The surface that this nanobody covers lies near the C-terminal end of its target, thioredoxin from Lasiosphaeriaceae. It is made of an exposed strand, the short loop that follows, and the helix that closes the chain. The strand offers small and greasy side chains and a free run of backbone. The loop is rich in lysine, and the helix mixes leucine and phenylalanine with acidic residues. Thioredoxins are small redox proteins that reduce disulfide bonds in other proteins.

No binding measurements stand behind this document: structures and effects alike are computed. Whether any of these designs binds in reality is unknown.

Target sequence: MTVHSIPNDAAFEEAIKSNKIAIVDIGAEWCPDCRATNPIFQRQSEDEKYKGIFFAKLNVDDLKPLSTSLDVRKIPTFLLYKDGVEVARLIEPKQPKLLLDFVEAGL
Starting binder sequence: QVQLVESGGGSVQAGGSLRLSCAASGRTGSVPVVAWFRQAPGKERENVAVIITSGGSAYYAESVKGRFTISRDNAKNTVYLQMNSLKPEDTAVYYCAATPTLTDEFLLPERYDYWGQGTQVTVSS

Structure prediction before any mutation:
């Protein structure tokens, strides 16, 4: 399992519509907080416990209209989708435990 | 829009138990972060417990640890607060609150978007 890169709007729609549970990491390469959360999110994507979750990431600099339409104003922001509908989001977690709990909530 | 309705409040003697219910309704039906807050007369509203609905992770105020349990029934879209070993200092209006947005500040009332009307809990000596 891995964190799938979302290069465009169509890929985003496919990720949330084709998977019962998806978590999308919205960030940027220049973002220090994103660099802190990236390895945690990657490790969770490789954990068999979460094999039912589709892990994805997108870069706000590459998909600005999409990130704006999703009302993402701070990064990193993690969106939890179930059956194609956003049911929760996690904004700028400073403690690793909060990201761990958020992904666990996806189950 | 999400609407929250608390129930289960009432009067009980110290050492007794009550179970509060928070039923959610609205467009999405499910709101992943649900909390109980309480407010006694003359005091600020304080967090009692938080549940991250999808995964069941729970957080408790120190004053209620071991006595209160927050839980949820996904089928009924309802969150419960089981309150055991009640003390007079637990007397307050209890409020259910919910938000789809999780931040590190999830103990703060201003981080919650939806609020119930409150239910009175009175614990007598």
């Amino acid at each position: 399992m891995t964190v799938h890169s979302i290069p465009n709007d169509a890929a985003f729609e496919e990720a949330i519509k084709s998977n019962k549970i998806a978590i999308v990491d919205i960030g940027a390469e220049w973002c220090p907080d994103c660099r802190a959360t990236n390895p945690i999110f990657q490790r969770q994507s490789e954990d068999e416990k979460y094999k039912g979750i589709f892990f994805a990431k997108l870069n706000v600099d590459d998909l600005k209209p999409l990130s704006t339409s999703l009302d993402v104003r701070k990064i990193p922001t993690f969106l939890l989708y179930k059956d194609g509908v956003e049911v929760a989001r996690l904004i700028e977690p400073k403690q690793p435990k909060l990201l761990l709990d958020f992904v666990e909530a996806g189950l | 829009q999400v609407q929250l309705v608390e129930s289960g409040g009432g009067s009980v003697q110290a050492g007794g138990s009550l179970r509060l219910s928070c039923a959610a309704s609205g467009r999405t039906g499910s709101v992943p972060v649900v909390a109980w807050f309480r407010q006694a007369p003359g005091k600020e509203r304080e967090n009692v417990a938080v549940i991250i609905t999808s995964g069941g992770s729970a957080y408790y105020a120190e004053s209620v640890k071991g006595r209160f349990t927050i839980s949820r029934d996904n089928a009924k879209n309802t969150v419960y607060l089981q309150m055991n070993s009640l003390k007079p200092e637990d007397t307050a209006v209890y409020y259910c609150a919910a938000t789809p947005t999780l931040t590190d500040e999830f103990l703060l009332p201003e981080r919650y978007d939806y609020w119930g009307q409150g239910t009175q809990v009175t614990v007598s000596s």

Residues are numbered sequentially along each chain, not by an antibody scheme. In the starting model, binder CDR3 runs along the target strand, where Pro100 and Leu102 form backbone-to-backbone hydrogen bonds with target Arg89 and, for Leu102, also Ile91. Leu102 also reaches target Leu90, Leu98 and Phe102. Binder CDR2 lies over the helix, and Pro32 of CDR1 rests on target Val87 and Ala88. Each variant below is compared with the parent, meaning the best design so far.

Variant 1: Ser54Trp/Thr101His

The parent is the starting binder. Ser54, in CDR2, hydrogen-bonds through its side chain to target Lys82 and to the backbone of target Ala105. Thr101, in CDR3, sits against target Arg89 and Ile91.

Annotation for Ser54Trp/Thr101His: probably a neutral change in predicted binding. Trp54 now covers target Leu80, Val87 and Ala105, and neighboring Thr53 meets Asp101 and Ala105, while His101 keeps the contacts of the threonine. The new greasy contact may simply offset the lost hydrogen bonds. The parent stays as it is.

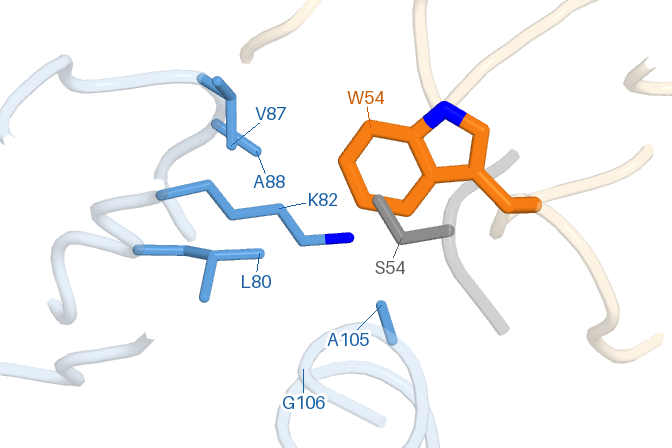
Close-up of Ser54Trp, with the old side chain in gray, the new one in orange, and target residues including Leu80, Lys82, Val87 and Ala105 in blue. Only one of the repeated predictions is pictured each time, with dashes for its possible hydrogen bonds; only those that persist from model to model count as bonds in the text.

Variant 2: Ser57Glu/Tyr59Met

Both residues belong to CDR2 and face the target helix. In the parent, Ser57 touches target Asp101, and Tyr59 hydrogen-bonds to target Lys97 and Asp101.

In this model, Ser57Glu/Tyr59Met appears to leave the binder worse at binding the target. Glu57 forms a salt bridge with target Lys97 but also brings its negative charge close to target Asp101, and Met59 finds no lasting partner. Repulsion from Asp101 and the loss of the tyrosine hydroxyl are both plausible causes, and the pair cannot be separated. The parent is kept.

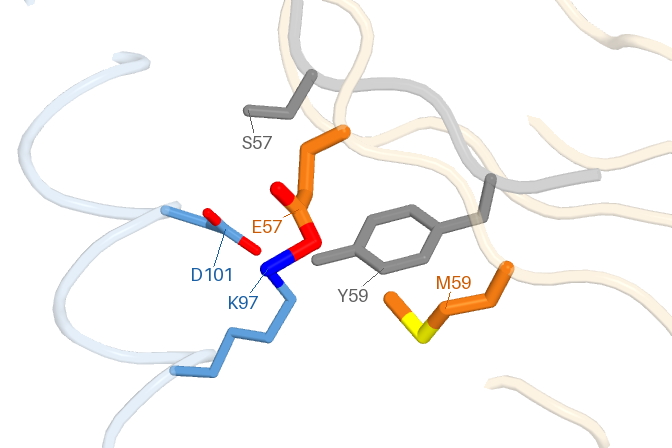
Close-up of Ser57Glu/Tyr59Met beside target Lys97 and Asp101.

Variant 3: Gly55Arg/Pro100Val

Gly55, in CDR2, shares a backbone-to-backbone hydrogen bond with target Ala105. Pro100, in CDR3, shares one with target Arg89.

When Gly55Arg/Pro100Val is introduced into the parent, predicted binding to the target is improved. Arg55 spreads over target Leu100, Asp101 and Glu104 and forms a salt bridge with Asp101. Val100 keeps the backbone bond to Arg89. Ser54 now hydrogen-bonds through its side chain to the backbone of Asp101 and touches Glu104, whereas Pro32 loses Ala88 and Ser57 no longer rests on Asp101. A positive side chain beside two acidic ones is the likely gain, although the edits are not tested apart. This variant becomes the parent.

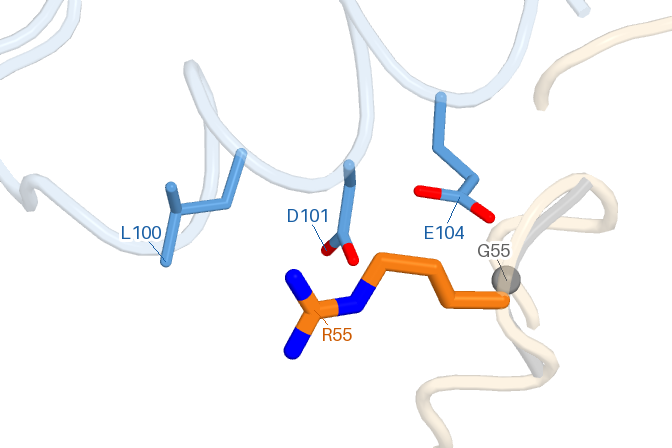
Close-up of Gly55Arg near target Leu100, Asp101 and Glu104, with the old binder laid onto the new pose.

Variant 4: Ser54Gln/Arg55Lys/Thr103Val

In the new parent, Ser54 bonds to the backbone of target Asp101 and touches Glu104 and Ala105. Arg55 makes the contacts just described, and Thr103, in CDR3, only grazes target Ile91 and Leu98.

In the Ser54Gln/Arg55Lys/Thr103Val variant, recognition of the target is predicted to be poorer. Gln54 and Lys55 both lose their hold on the target, and Val103 grazes the same residues as before. Thr53 picks up Glu104 and Ala105, and Pro32 regains Ala88, without making up the difference. Lysine keeps the positive charge of arginine, so charge alone seems not to be enough at position 55. The parent is unchanged.

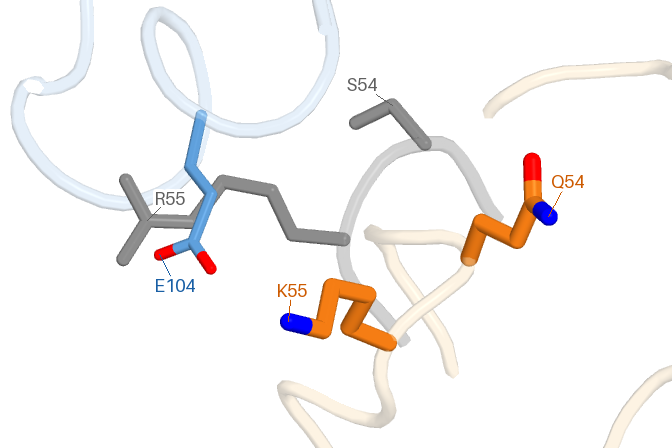
Close-up of Ser54Gln/Arg55Lys near target Glu104, with the old binder laid onto the new pose.

Variant 5: Ser57Arg/Asp104Lys

Ser57 hydrogen-bonds to target Asp101 in this parent. Asp104, in CDR3, lies over target Pro93, Lys94 and Leu98, and its side chain hydrogen-bonds to the backbone of Lys94 and Gln95 and to the side chain of Gln95.

In terms of binding the target, Ser57Arg/Asp104Lys presumably makes the binder far inferior to the parent. The model gives no trustworthy placement of the variant, so there are no new contacts to describe. Putting a lysine where an aspartate faced target Lys94 would set like charges together, which may explain much of the loss. The parent stands.

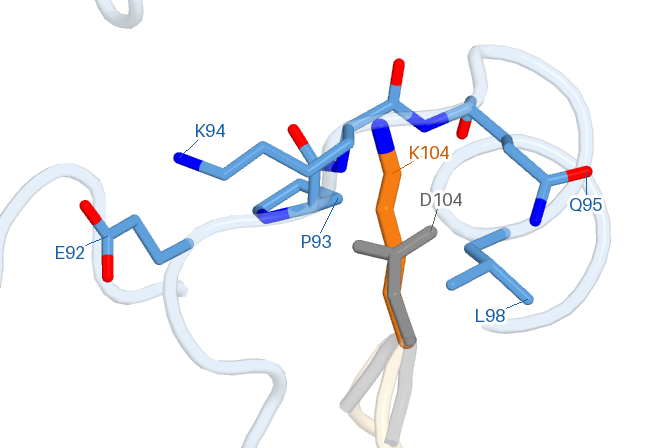
Close-up of Asp104Lys near target Glu92, Pro93, Lys94, Gln95 and Leu98, with the variant laid onto the earlier design's pose.

Variant 6: Ser54Asn/Tyr59Ser

Ser54 holds the backbone of target Asp101 and touches Glu104 and Ala105. Tyr59 both hydrogen-bonds to target Lys97 and rests against it.

Annotation for Ser54Asn/Tyr59Ser: probably a worse binder by prediction. Neither Asn54 nor Ser59 keeps a lasting contact, and the unedited Arg55 loses Leu100 and Asp101, along with its salt bridge. Small gains by Pro32 and Val100 on Ala88, and by Thr53 on Glu104, do not compensate. The lost salt bridge is a likely part of the cost. The parent is retained.

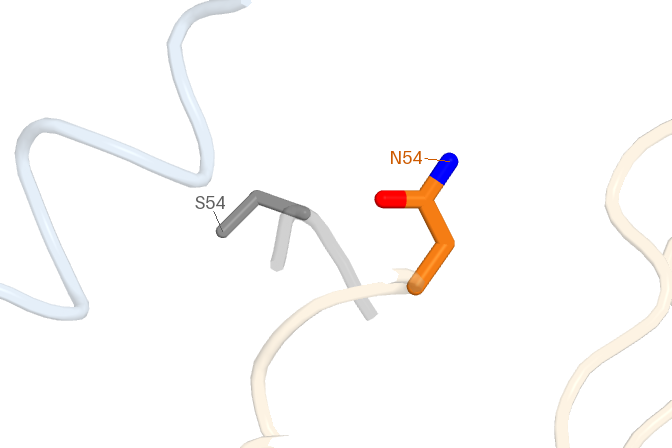
Close-up of Ser54Asn, with the old binder laid onto the new pose and no target residue close enough to be drawn.

Variant 7: Ile52Phe/Tyr59Asp

Ile52, in CDR2, sits against target Asp101, and Tyr59 pairs with target Lys97 as before.

In this model, Ile52Phe/Tyr59Asp appears to leave the binder worse at binding the target. Phe52 keeps Asp101 and adds Leu98, and Asp59 forms a salt bridge with Lys97. Meanwhile Leu102 moves its contact from target Leu98 to Phe102, and Val100 gains Ala88. The aspartate supplies charge but not the broad aromatic ring, which may be what Lys97 loses. The parent remains.

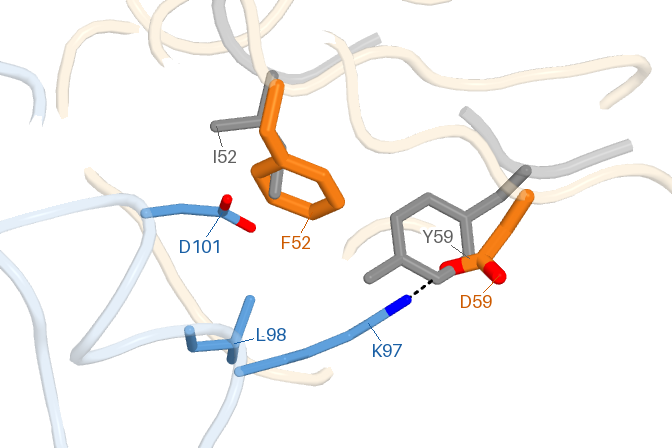
Close-up of Ile52Phe/Tyr59Asp near target Lys97, Leu98 and Asp101.

Variant 8: Arg55Trp/Ser57Tyr

Arg55 covers target Leu100, Asp101 and Glu104, with its salt bridge to Asp101. Ser57 hydrogen-bonds to the same aspartate.

When Arg55Trp/Ser57Tyr is introduced into the parent, predicted binding to the target is strongly weakened. Trp55 touches only Glu104, while Tyr57 lies against Lys97 and Asp101. Ile52 and Ser54 both let go of Asp101, and Ser54 also leaves Glu104. Tryptophan is large but uncharged, so it cannot replace the salt bridge. The parent is kept.

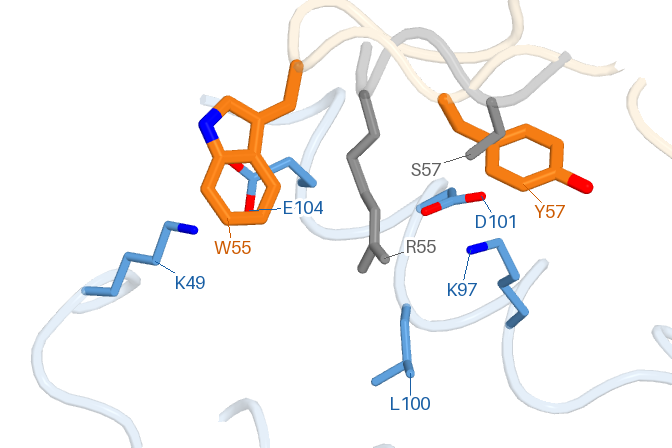
Close-up of Arg55Trp/Ser57Tyr near target Lys97, Leu100, Asp101 and Glu104.

Variant 9: Arg55Tyr/Tyr59Leu

The same arginine is edited again, this time together with Tyr59, which holds target Lys97.

In the Arg55Tyr/Tyr59Leu variant, recognition of the target is predicted to be far poorer. No dependable placement emerges, so the new side chains cannot be assigned contacts. Tyrosine has no charge to offer Asp101, and leucine has no polar group to offer Lys97; either lack could contribute. The parent is unchanged.

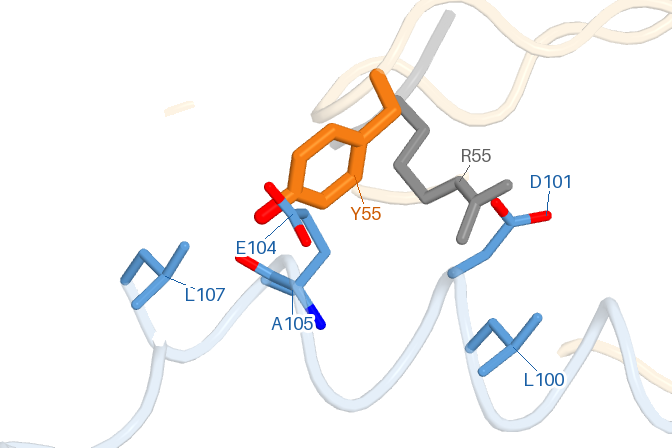
Close-up of Arg55Tyr near target Leu100, Asp101, Glu104, Ala105 and Leu107, with the variant laid onto the earlier design's pose.

Variant 10: Ser54Thr/Tyr59Gly

Ser54 bonds to the backbone of target Asp101 beside Glu104 and Ala105, and Tyr59 again holds Lys97. Threonine keeps a hydroxyl but adds bulk, whereas glycine has no side chain at all.

In terms of binding the target, Ser54Thr/Tyr59Gly presumably makes the binder far inferior to the parent. The modelled position is too uncertain to read contacts from. Glycine removes everything that Tyr59 offered Lys97, which is the simpler explanation, but a cost from the threonine cannot be excluded. The parent stands.

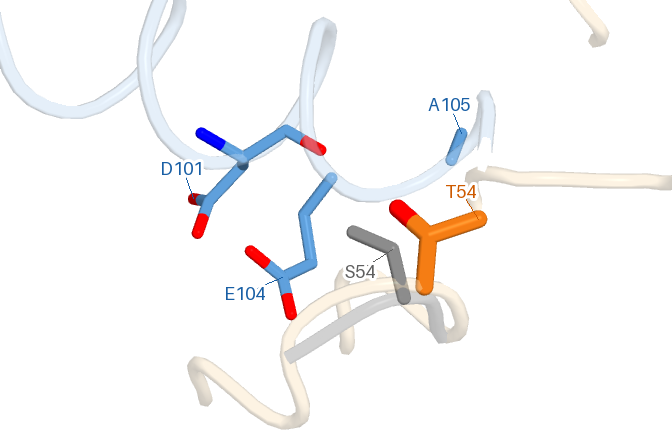
Close-up of Ser54Thr near target Asp101, Glu104 and Ala105, with the variant laid onto the earlier design's pose.

Variant 11: Tyr59Leu/Thr101Ile/Leu102Asn

Tyr59 meets target Lys97, and Thr101 rests on target Arg89 and Ile91. Leu102 forms backbone-to-backbone hydrogen bonds with Arg89 and Ile91, while its side chain lies against target Leu90 and Leu98.

Annotation for Tyr59Leu/Thr101Ile/Leu102Asn: probably a much worse binder by prediction. The model does not settle on a credible complex. Asparagine is polar and poorly suited to a place between two target leucines, so it is a reasonable suspect, though three edits share the result. The parent is retained.

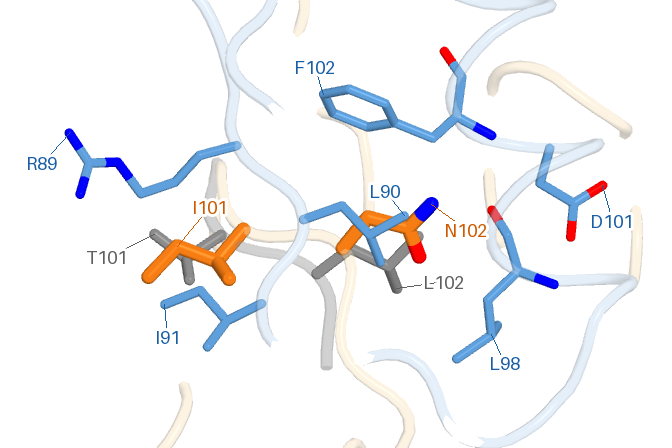
Close-up of Thr101Ile/Leu102Asn near target Arg89, Leu90, Ile91, Leu98, Asp101 and Phe102, with the variant laid onto the earlier design's pose.

Variant 12: Arg55Gln/Tyr59Met

Arg55 and Tyr59 make their usual contacts with the helix, the first around target Asp101 and the second at Lys97.

In this model, Arg55Gln/Tyr59Met appears to leave the binder much worse at binding the target. Its placement is again unreliable, and no new contacts can be claimed. Glutamine is polar but neutral, so the charge pairing with Asp101 is no longer available. The methionine may add to the loss. The parent remains.

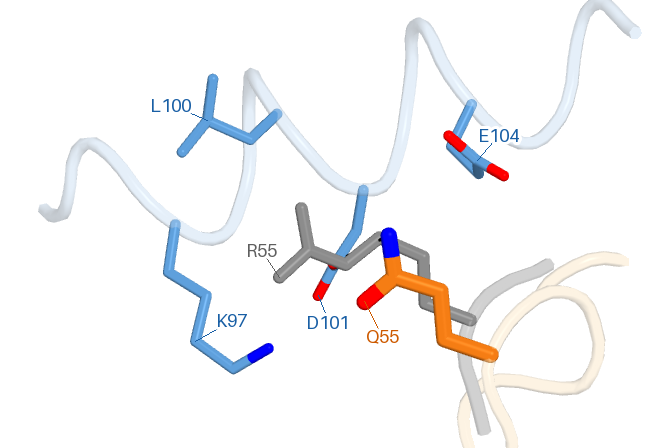
Close-up of Arg55Gln near target Lys97, Leu100, Asp101 and Glu104.

Variant 13: Arg27Leu/Tyr59Phe/Thr101Lys

Arg27, in CDR1, has no lasting contact with the target in this parent. Tyr59 holds target Lys97, and Thr101 lies on target Arg89 and Ile91.

When Arg27Leu/Tyr59Phe/Thr101Lys is introduced into the parent, predicted binding to the target is strongly weakened. No firm pose is available to show why. Phenylalanine keeps the ring of Tyr59 but loses the hydroxyl that could hydrogen-bond to Lys97, one plausible cause among the three edits. The parent is kept.

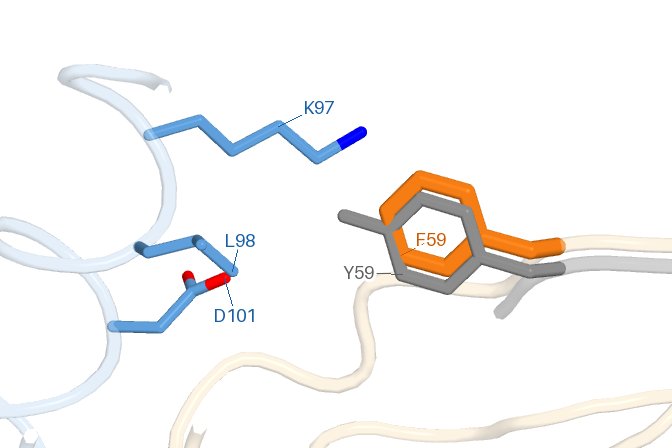
Close-up of Tyr59Phe near target Lys97, Leu98 and Asp101.

Variant 14: Pro32Ile/Ser57Thr

Pro32, in CDR1, just brushes target Ala88 in this parent. Ser57, in CDR2, hydrogen-bonds to target Asp101.

In the Pro32Ile/Ser57Thr variant, recognition of the target is predicted to be better. Ile32 settles against target Phe102, Thr57 keeps the hydrogen bond to Asp101, and Ser30 comes to rest on Val87. The added greasy contact from isoleucine probably helps, while threonine at least preserves the hydroxyl; their shares are not known. This variant becomes the parent.

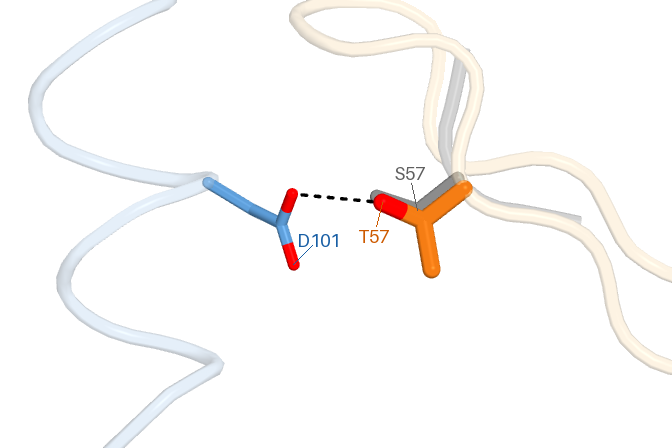
Close-up of Ser57Thr beside target Asp101.

Variant 15: Gly29Ser/Val100Pro/Pro109Ala

In the new parent, neither Gly29 in CDR1 nor Pro109 in CDR3 has a lasting contact with the target. Val100 shares its backbone-to-backbone hydrogen bond with target Arg89, and the edit restores the proline of the starting binder.

In terms of binding the target, Gly29Ser/Val100Pro/Pro109Ala presumably makes the binder superior to the parent. Ser29 touches Val87, and Pro100 adds Ala88 while keeping the backbone bond. Ser30 now hydrogen-bonds through its side chain to the backbone of Val87, and Ile32 shifts from Phe102 to Ala88. Ala109 still touches nothing. Closer contact with the strand is the likely benefit, shared among the edits. This variant becomes the parent.

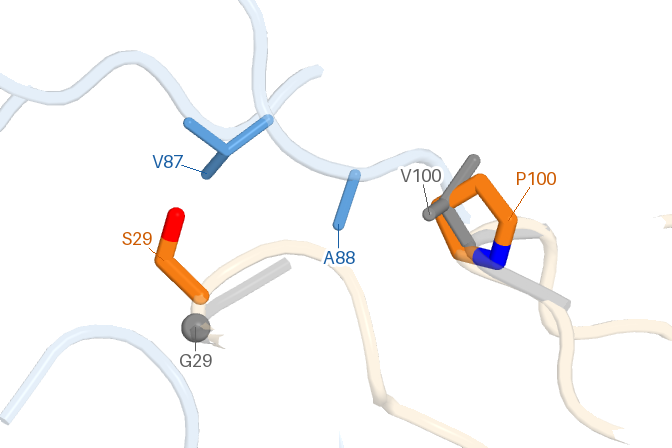
Close-up of Gly29Ser/Val100Pro near target Val87 and Ala88.

Variant 16: Arg27Trp/Ser30Trp/Thr101Asp

Arg27 now skims target Val85, Glu86 and Val87. Ser30 bonds to the backbone of Val87, and Thr101 lies against Arg89 and Ile91.

Annotation for Arg27Trp/Ser30Trp/Thr101Asp: probably a worse binder by prediction. Trp27 has no lasting contact, Trp30 covers Lys82 and Val87, and Asp101 only skims Arg89 and Ile91. Thr103 gains Ile91. Trp30 adds surface but gives up the hydrogen bond of the serine, which may account for part of the loss. The parent is unchanged.

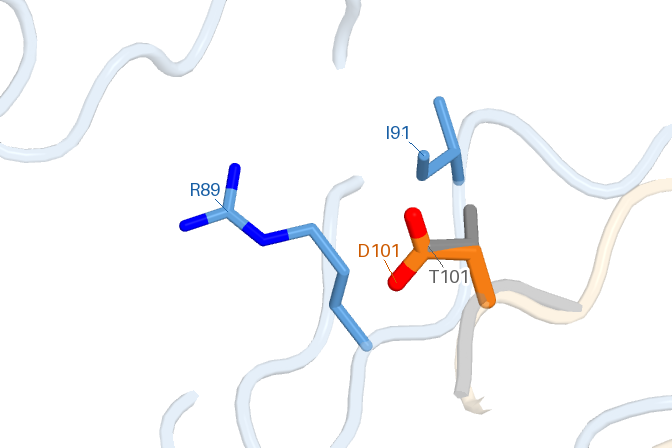
Close-up of Thr101Asp near target Arg89 and Ile91.

Variant 17: Ser54Arg/Thr103Met

Ser54 bonds to the backbone of target Asp101 and touches Glu104 and Ala105. Thr103 has only slight contact with target Ile91 and Leu98.

In this model, Ser54Arg/Thr103Met appears to leave the binder much worse at binding the target. The side chain of Arg54 hydrogen-bonds to the backbone of target Leu107 but brings its positive charge near Lys82. Met103 rests on Ile91, Asp104 gains Leu98, and Arg55 loses Leu100. Repulsion from Lys82 is a likely contributor, though the contacts hardly explain so large a drop. The parent stands.

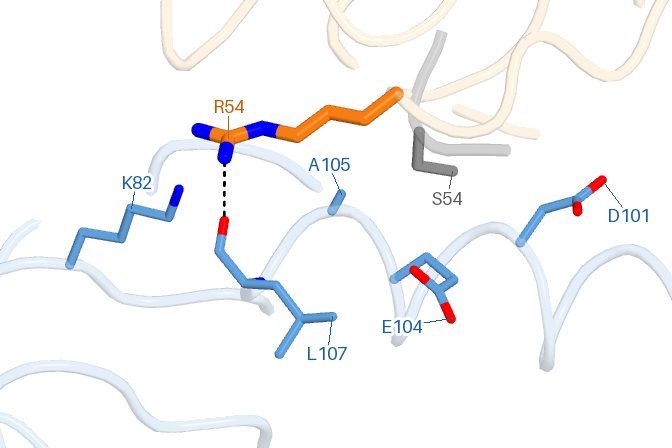
Close-up of Ser54Arg near target Lys82, Asp101, Glu104, Ala105 and Leu107.

Variant 18: Arg55Tyr/Phe106Tyr

Arg55 keeps its salt bridge with target Asp101 and its contacts with Leu100 and Glu104. Phe106, in CDR3, lightly touches target Gln95 and Leu98.

When Arg55Tyr/Phe106Tyr is introduced into the parent, predicted binding to the target is strongly weakened. Tyr55 retains only Glu104. Tyr106 gains a hydrogen bond to Lys97 and a firmer contact with Leu98, and Asp104 also reaches Leu98. Those gains seem not to repay the lost salt bridge. The parent is retained.

Variant 19: Thr103Met/Asp104Thr

Thr103 skims target Ile91 and Leu98. Asp104 lies on target Pro93 and Lys94, and its side chain hydrogen-bonds to the backbone of Lys94 and Gln95 and to the side chain of Gln95.

In the Thr103Met/Asp104Thr variant, recognition of the target is predicted to be far poorer. Met103 lies on Ile91, but Thr104 keeps only its contact with Lys94, and the hydrogen bonds are gone. Threonine also lacks the negative charge that suits a lysine, a likely reason for the loss. The parent remains.

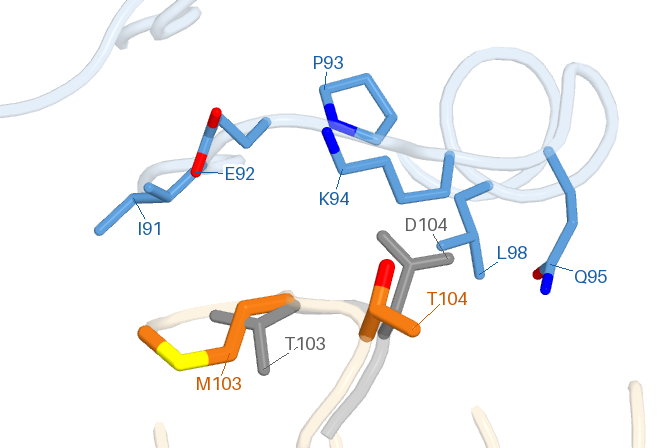
Close-up of Thr103Met/Asp104Thr near target Ile91, Pro93, Lys94, Gln95 and Leu98.

The best design

The best design is the parent that came from Gly29Ser/Val100Pro/Pro109Ala. It differs from the starting binder by Gly29Ser, Pro32Ile, Gly55Arg, Ser57Thr and Pro109Ala, and is predicted to bind far better.

Final binder sequence: QVQLVESGGGSVQAGGSLRLSCAASGRTSSVIVVAWFRQAPGKERENVAVIITSRGTAYYAESVKGRFTISRDNAKNTVYLQMNSLKPEDTAVYYCAATPTLTDEFLLAERYDYWGQGTQVTVSS

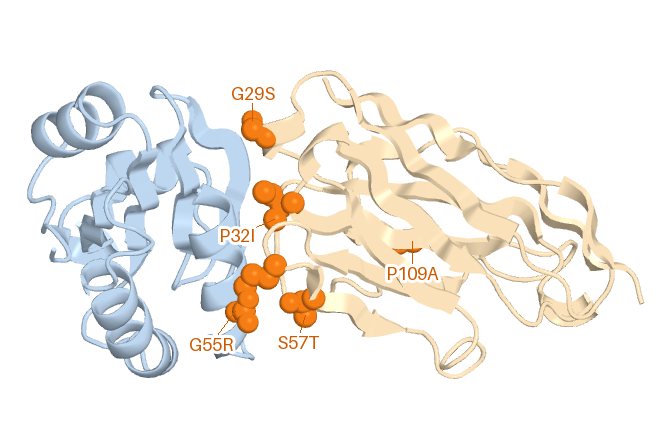
The whole final complex, with the target in pale blue, the binder in pale orange, and the side chains that differ from the starting binder as orange spheres.

What this target wants from a binder

On the helix, the predictions favor arginine at binder position 55, where it can pair with target Asp101 and lie along Leu100 and Glu104. Lysine, glutamine, tryptophan and tyrosine all fare worse there, though always alongside other edits. Next to it, a small serine at 54 suits the backbone of Asp101. Tryptophan is neutral there while position 55 is still glycine, and larger or altered side chains do worse once Arg55 is present, again in company. Position 57 favors a short hydroxyl side chain, serine or threonine, facing Asp101. Tyr59 is best left alone: every variant that replaces it is predicted to be worse, although it has no lasting contact in the final model.

On the strand, Leu102 supplies backbone hydrogen bonds and a greasy side chain for target Leu90 and Leu98. Thr101 tolerates histidine in one neutral variant, but nothing tried there improves on it. Proline at 100 and small or greasy residues at 29, 30 and 32 fit the strand around target Val87 and Ala88, with the credit shared among edits.

At the loop, the predictions favor aspartate at 104, which answers target Lys94 and Gln95; both lysine and threonine come with large predicted losses. The things to avoid are positive charge facing target Lys82 or Lys94, negative charge facing Asp101, and bulk that costs a hydrogen bond.